# Editing an antibody Fv against a clostridial DUF3870 protein

The surface covered by this antibody Fv was mostly helical and rich in charged side chains, with some strand and loop alongside. It belonged to a DUF3870 domain-containing protein from Clostridia, and the sequence used may be just one domain of it. All structures and outcomes here were computed, and none was confirmed by experiment.

Target: MKRMDGRILVGGSAKPPKEVTVYQTMTVQLLIDTETNCIVETNFNLLSPLTQACLEELVNGYCLNDSLEPLFKEIKEKICLSTTGALIRAIKNAVERYKERALNLD

Starting design: VH: EVQLVESGGGLVQPGGSLRLSCAASGFTFDDDYTHWVRQAPGKGLEWVAYIDPYDGYTDYADSVKGRFTISADTSKNTAYLQMNSLRAEDTAVYYCAREDDDGDDDYDYVLAYWGQGTLVTVSS VL: DIQMTQSPSSLSASVGDRVTITCRASQDIEKKVAWYQQKPGKAPKLLIYSASSLQSGVPSRFSGSGSGTDFTLTISSLQPEDFATYYCQQNKRRRFTFGQGTKVEIK

Structure prediction before any mutation:
């Protein structure tokens, strides 16, 4: 099965807090299965492989048919970084793009 | 002081084209999303389009999709709305407006800053 | 898209009156509603976001409430500068939709 079969890649971005200087923009890419509306793979523009791995565990497999609030609550509880808010906003922005393109979420 | 100034409105025939400009001062376009919102004479507000400042992603209301193009030139701190195949129902005051993401936990998409609008009249 | 239905379409009131405007969303939008004030010939001005949060510089006589599908804007004691048209807006999606507006006029 090829990576892109029945899937689309969407991106989203958000500005980190101004005291964060190592990132100009926080970005996420979500590979989403268009039949199930579930996130298959997630990538962030992060310097830390540990942070990336932790976020993948929380985000991969999440289905967008449901509200995102449980996902965001879990991220806030488990990912305690100055960038956590920006990561959440980047995910929101990526999901918004998916909903705009998807035929069965609205 | 944060300001948005629209220009480029005027009288145009049906089927014609017009380009609106939204010049920003007191902030840069790569800070937050820019929107166009229009208001037909005596009517309510209608969202038209937005542009993502970070990678140029856009979306449009169904009523204008395929005819209007939003764009930005960050070197001029200016957004544009290219309007093609204009119809009488496109007659409106066109506002540019801007989000103000305060970076909080549950950011709401709100239009905190508005220009004063530019009138587009589409008439034979 | 999410429809916003606003009522009444107009009302007449006197200075000092309590004014209530309602807005109903076609689906659950949580607290993702904003309220705007617009005077003739002017751009809209943001009053309320997140259903009940007051924008900076907005007088405390303005308040908002609601969650889910039903939302209310209240002006506790109407002032002469409050005669305007008011709009609700859903912002659960960035494809914004607005109520049709409520014109508040002098009685």

Residues are numbered sequentially along each chain, and binder residues carry a VH or VL label. A script chose the edits, and each candidate was built on, and compared with, the best design so far.

1. VH Y57Q together with VL R93V ranked far lower than the starting design. In CDR-H2, VH Tyr57 had rested against target Arg97 and hydrogen-bonded to Glu100, while VL Arg93 in CDR-L3 had lain against target Glu96 and Lys99. The edited Fv could not be placed on the target with confidence. Shortening both side chains may have removed too much contact, but neither edit could be blamed individually.

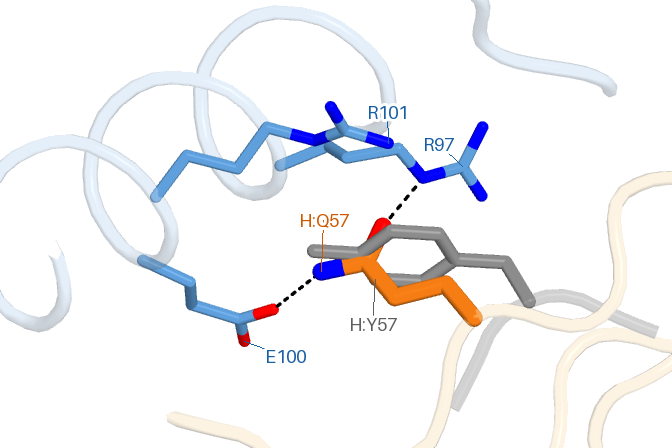
VH Y57Q beside target Arg97, Glu100 and Arg101, with the old side chain in gray, the new one in orange and target residues in blue. In every panel, a dashed line is a polar contact in that particular model; some don't hold up in repeat predictions, and the text doesn't count them.

2. VH Y109W, in CDR-H3, had a large positive predicted effect and was carried forward. The tyrosine had only grazed target Lys92, Asn93 and Glu96, whereas the tryptophan settled against Lys92 and Glu96. Both have nonpolar stems beneath their charged tips, and the larger indole ring probably covered these better. Elsewhere, VH Asp106 gained a salt bridge to target Lys76.

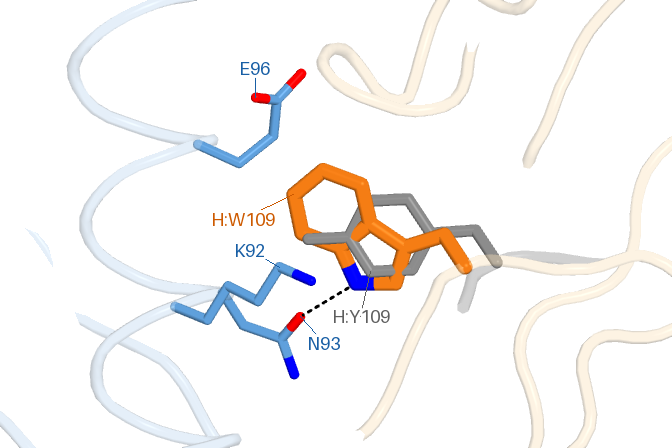
VH Y109W with target Lys92, Asn93 and Glu96.

3. VH Y57K was predicted to be harmful and was set aside. The tyrosine had packed against target Arg97 and Glu100 and hydrogen-bonded to the latter; the lysine kept only the Arg97 contact. Although lysine can pair with glutamate, no such bridge appeared. Losing the ring and hydroxyl, while adding a positive charge near an arginine, plausibly accounted for the drop.

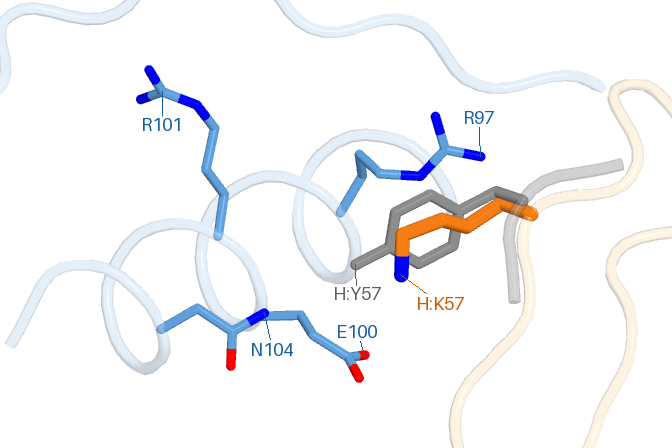
VH Y57K near target Arg97, Glu100, Arg101 and Asn104.

4. VH Y107W ranked higher, and this candidate became the best design so far. The tyrosine's contribution had been a backbone hydrogen bond with target Lys92. Tryptophan preserved that bond and also reached target Phe72 and Ile88, hydrophobic residues on the helical surface. Covering them apparently outweighed the loss of the contacts that VH Asp105 and VH Asp106 had made with target Lys76.

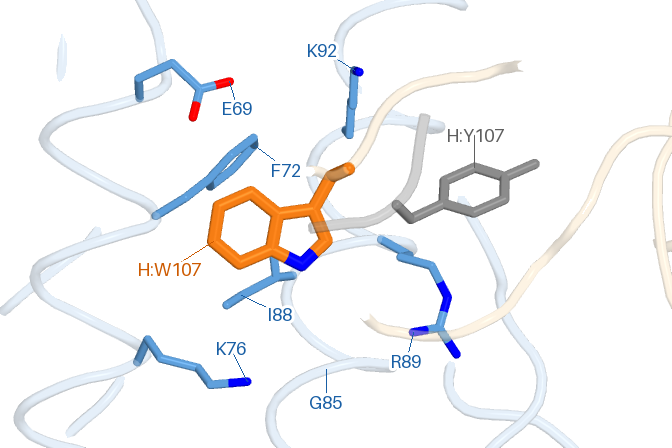
VH Y107W among target residues including Glu69, Phe72, Lys76, Ile88 and Lys92.

5. Pairing VH Y54F with VH Y57K was predicted to destabilize the complex severely, and neither was kept. VH Tyr54 had touched target Ser13, Ala14, Lys15 and Thr25 and hydrogen-bonded to the Lys15 backbone, while VH Tyr57 had leaned on target Arg97 and Glu100. No reliable arrangement emerged for the new complex. The lysine had already fared poorly alone, so the cost of removing the VH Tyr54 hydroxyl remained uncertain.

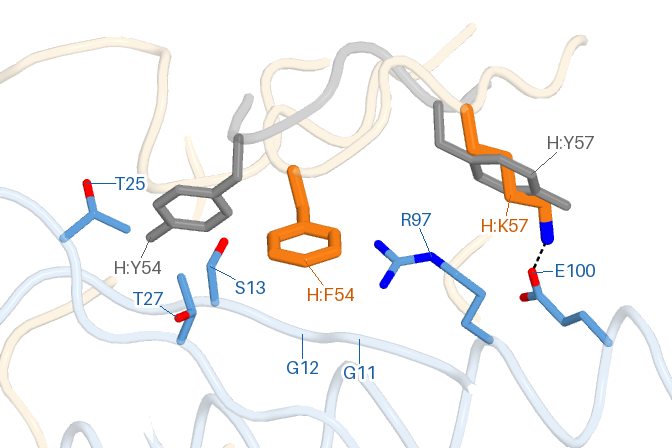
VH Y54F and VH Y57K with target residues including Ser13, Thr25, Thr27, Arg97 and Glu100.

6. VH D101T and VL K92L were jointly predicted to be helpful, and both were retained. In CDR-H3, VH Asp101 had formed a salt bridge with target Arg89, which the threonine merely brushed. In CDR-L3, VL Lys92 had skimmed target Glu96 and Lys99, and the leucine skimmed only Glu96. These local contacts did not explain the gain. A small adjustment of the fit may have, since VH Tyr54 now met target Thr27 and VH Asp105 returned to target Lys76, but neither edit could be credited alone.

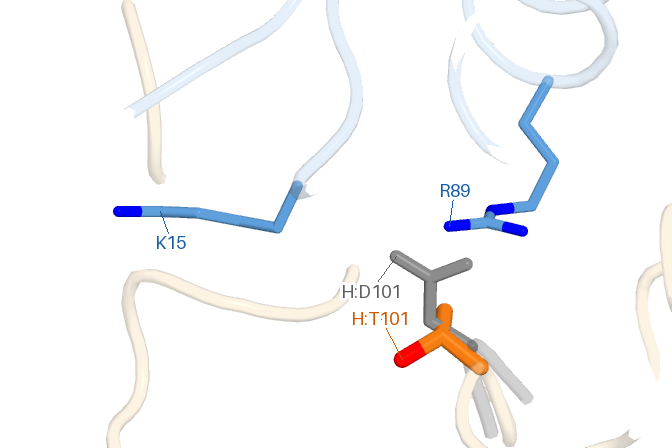
VH D101T alongside target Lys15 and Arg89.

7. For VL R94G, the predicted effect was strongly negative, so the arginine stayed. This CDR-L3 residue had hydrogen-bonded to target Asn93 and packed against Glu96, with a backbone hydrogen bond to Glu96 as well. Glycine kept only the backbone bond. Among other changes, VH Trp107 lost the contacts it had by then with target Glu69, and VH Glu99 gained a salt bridge to target Arg89. The arginine side chain seemed to help seat the Fv on the helix.

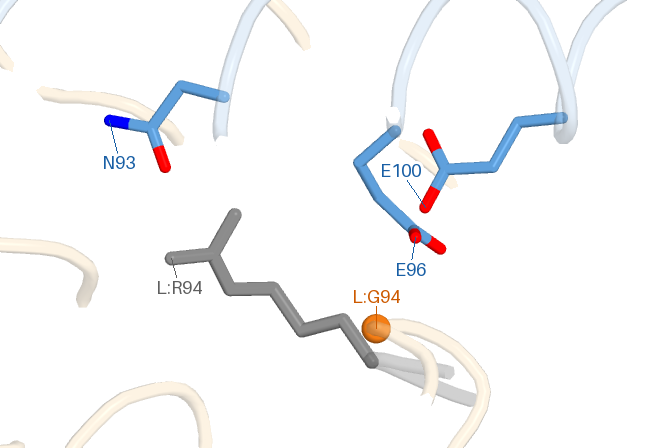
VL R94G facing target Asn93, Glu96 and Glu100.

8. The candidate carrying VH Y54F and VL R93K ranked far lower and was dropped. VH Tyr54 had covered target Ser13, Thr25 and Thr27, and VL Arg93 had lain along target Glu96 and Lys99, forming a salt bridge with Glu96. Conservative as both edits were, they left the Fv without a dependable placement. The tyrosine's hydroxyl, the arginine's broad guanidinium group or both may have mattered.

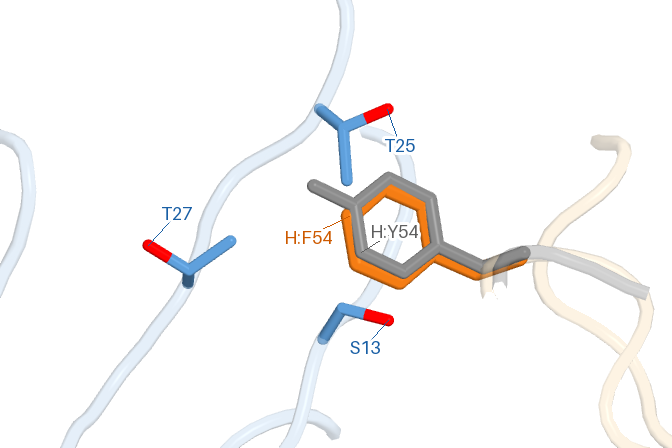
VH Y54F next to target Ser13, Thr25 and Thr27.

9. VL R93Y was predicted to be very harmful and was not adopted. The tyrosine stayed against target Lys99 and reached Leu103, but gave up the arginine's packing and salt bridge with target Glu96. VL Arg94 formed its own bridge to that glutamate, and VH Tyr50 came up against target Glu100. Neither rescued the candidate, which suggested that the charge pair was more useful coming from VL position 93.

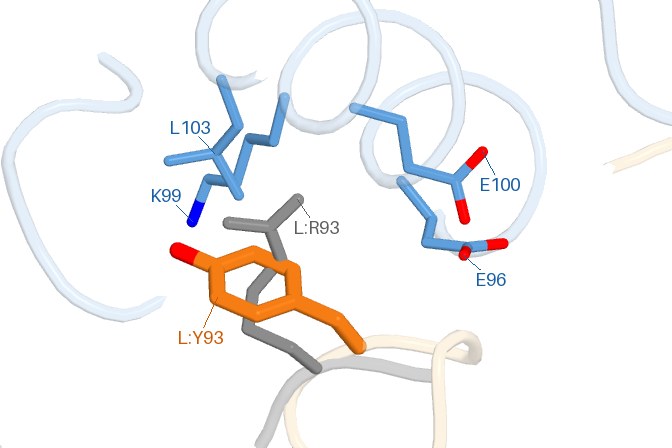
VL R93Y with target Glu96, Lys99, Glu100 and Leu103.

10. VH Y50F plus VH D106L had a large negative predicted effect, leaving the best design so far unchanged. VH Tyr50 had only skirted target Glu96 and Glu100, and phenylalanine made no consistent contact. At VH position 106, a faint touch on target Arg89 became one on Lys92. Such marginal contacts explained little. The cost may have been indirect, as VH Trp107 lost its hold on target Glu69 and VL Glu30 lost a hydrogen bond to target Ser67.

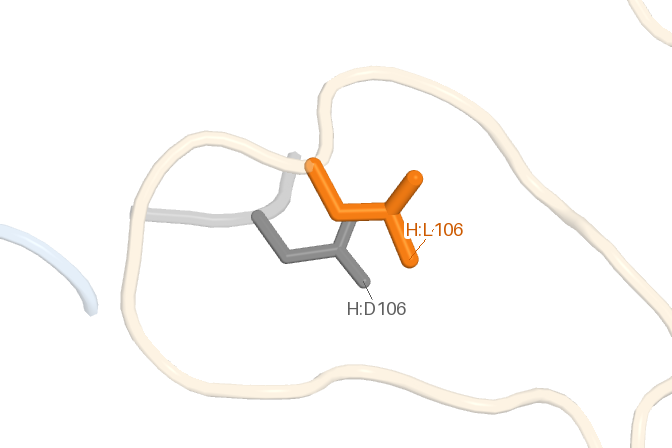
VH D106L, with no target residue near enough to be drawn.

11. VH T101Q combined with VH D106Q was predicted to be harmless, ranking about level with the best design so far, and neither edit was carried forward. VH Gln101 packed against target Arg89, which the threonine had hardly reached, while VH Gln106 touched it as lightly as the aspartate had. Extra contact with this arginine appeared to offer little, unless the two edits offset each other.

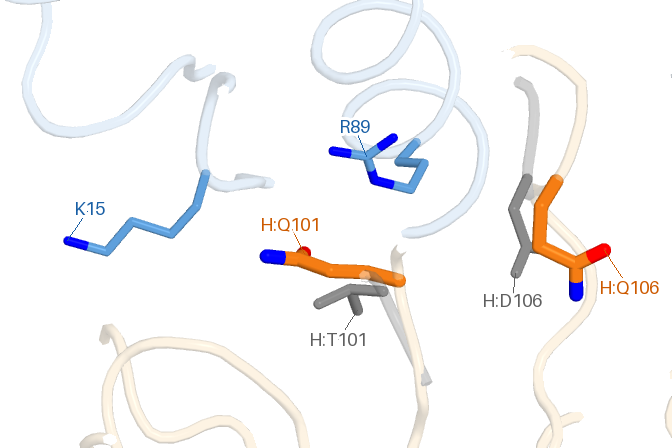
VH T101Q and VH D106Q near target Lys15 and Arg89.

12. With VH D52L and VH D106G, the candidate ranked far lower and was discarded. VH Asp52 in CDR-H2 had formed a salt bridge with target Arg97, whereas VH Asp106 had scarcely met target Arg89. The new complex was too uncertain for its contacts to be read. Leucine cannot pair with a charge, making the lost bridge a plausible cause, although glycine could also have loosened CDR-H3.

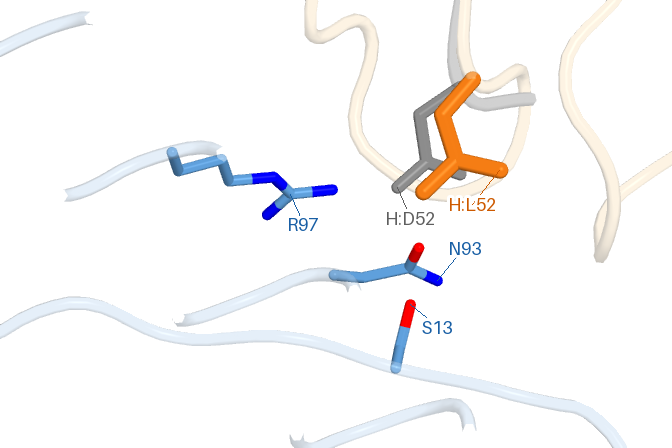
VH D52L beside target Ser13, Asn93 and Arg97.

13. VH D31E and VH D108Y together were predicted to destabilize the complex greatly, and both aspartates stayed. In CDR-H1, the longer glutamate turned a glancing contact with target Lys15 into packing. In CDR-H3, the tyrosine rested on target Lys92, giving up a salt bridge to it but also removing a negative charge near target Glu69. The bridge to target Lys76 passed from VH Asp105 to VH Asp106. Losing the charge pair with target Lys92 may have dominated, though the edits were not tried separately.

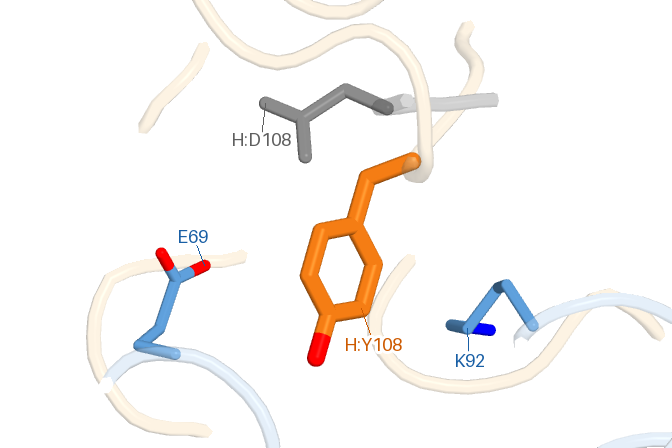
VH D108Y with target Glu69 and Lys92.

14. The predicted effect of VL R94S with VL R95Q was strongly negative, and the pair was rejected. Serine lost the hydrogen bonds that VL Arg94 had made with target Asn93 and Glu96, keeping only a trace of contact with Glu96. VL Arg95 had brushed target Glu96 and Glu100, and glutamine found no lasting partner. The Fv shifted, with VH Tyr33 hydrogen-bonding to target Asn93 and VH Trp107 leaving target Glu69. As with the glycine edit, this fitted an anchoring role for VL Arg94.

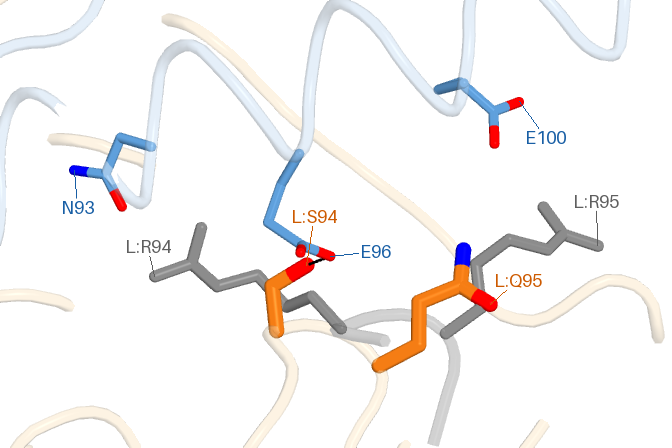
VL R94S and VL R95Q opposite target Asn93, Glu96 and Glu100.

15. VL R93I ranked far lower, and the arginine was kept. Isoleucine still packed against target Glu96 but could not form the salt bridge, and it lost the contact with Lys99. VH Asp105 also lost its packing on target Lys76, and VH Tyr54 traded target Thr27 for Ala14 and the Lys15 backbone. Taken with the tyrosine result, this implied that packing alone could not replace arginine's combination of reach and charge.

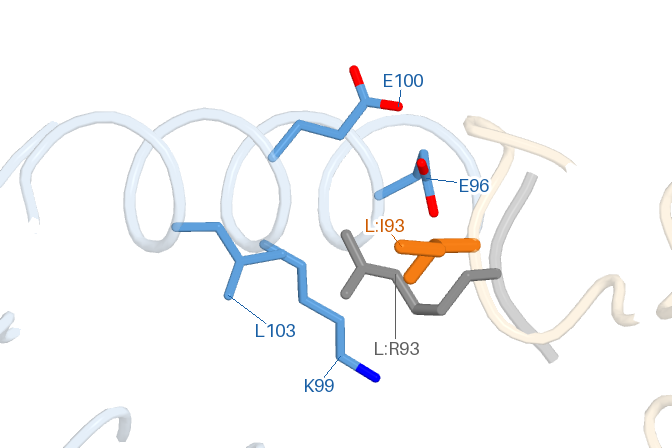
VL R93I near target Glu96, Lys99, Glu100 and Leu103.

The best design overall was candidate 6, which carried VH Y109W, VH Y107W, VH D101T and VL K92L. It ranked far higher than the starting design, and its interface was predicted with confidence.

Final design: VH: EVQLVESGGGLVQPGGSLRLSCAASGFTFDDDYTHWVRQAPGKGLEWVAYIDPYDGYTDYADSVKGRFTISADTSKNTAYLQMNSLRAEDTAVYYCAREDTDGDDDWDWVLAYWGQGTLVTVSS VL: DIQMTQSPSSLSASVGDRVTITCRASQDIEKKVAWYQQKPGKAPKLLIYSASSLQSGVPSRFSGSGSGTDFTLTISSLQPEDFATYYCQQNLRRRFTFGQGTKVEIK

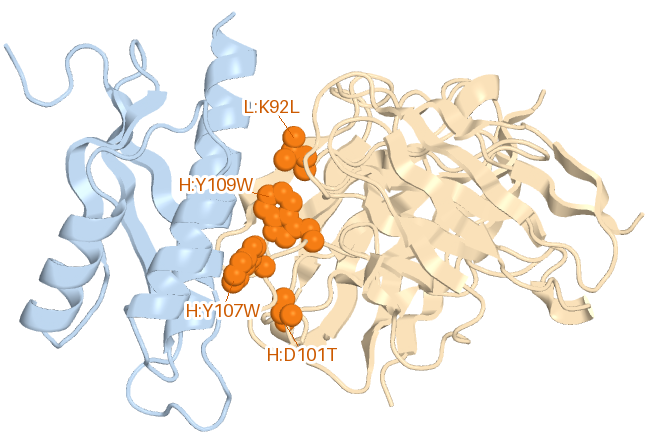
The whole final complex, with the target in pale blue, the binder in pale orange and the side chains that differ from the start as orange spheres.

For this target, the predictions favored large aromatic side chains at two CDR-H3 positions. VH Trp109 lay on target Lys92 and Glu96, and VH Trp107 covered target Phe72 and Ile88 while also engaging Glu69 and Lys92. Each outranked tyrosine as a single edit. The predictions also favored arginine at VL positions 93 and 94, the first forming a salt bridge with target Glu96 and the second hydrogen-bonding to Asn93 and Glu96.

Around these, the preferred design kept tyrosine at VH position 57, against target Arg97, and at VH position 54, over target Ser13, Thr25 and Thr27. Its aspartates met the target's positive charges: VH Asp52 and VH Asp55 paired with Arg97, VH Asp108 with Lys92, and VH Asp105 with Lys76. The evidence for VH positions 52, 54 and 108 came only from paired edits, and VH positions 55 and 105 were never varied. A salt bridge to target Arg89 appeared dispensable, with threonine or glutamine tolerated at VH position 101.

The changes to avoid, as predicted, were replacing VL Arg93 or VL Arg94, putting lysine at VH position 57 and, less certainly, removing the VH Tyr54 hydroxyl or trading the salt bridges to target Arg97 and Lys92 for uncharged bulk.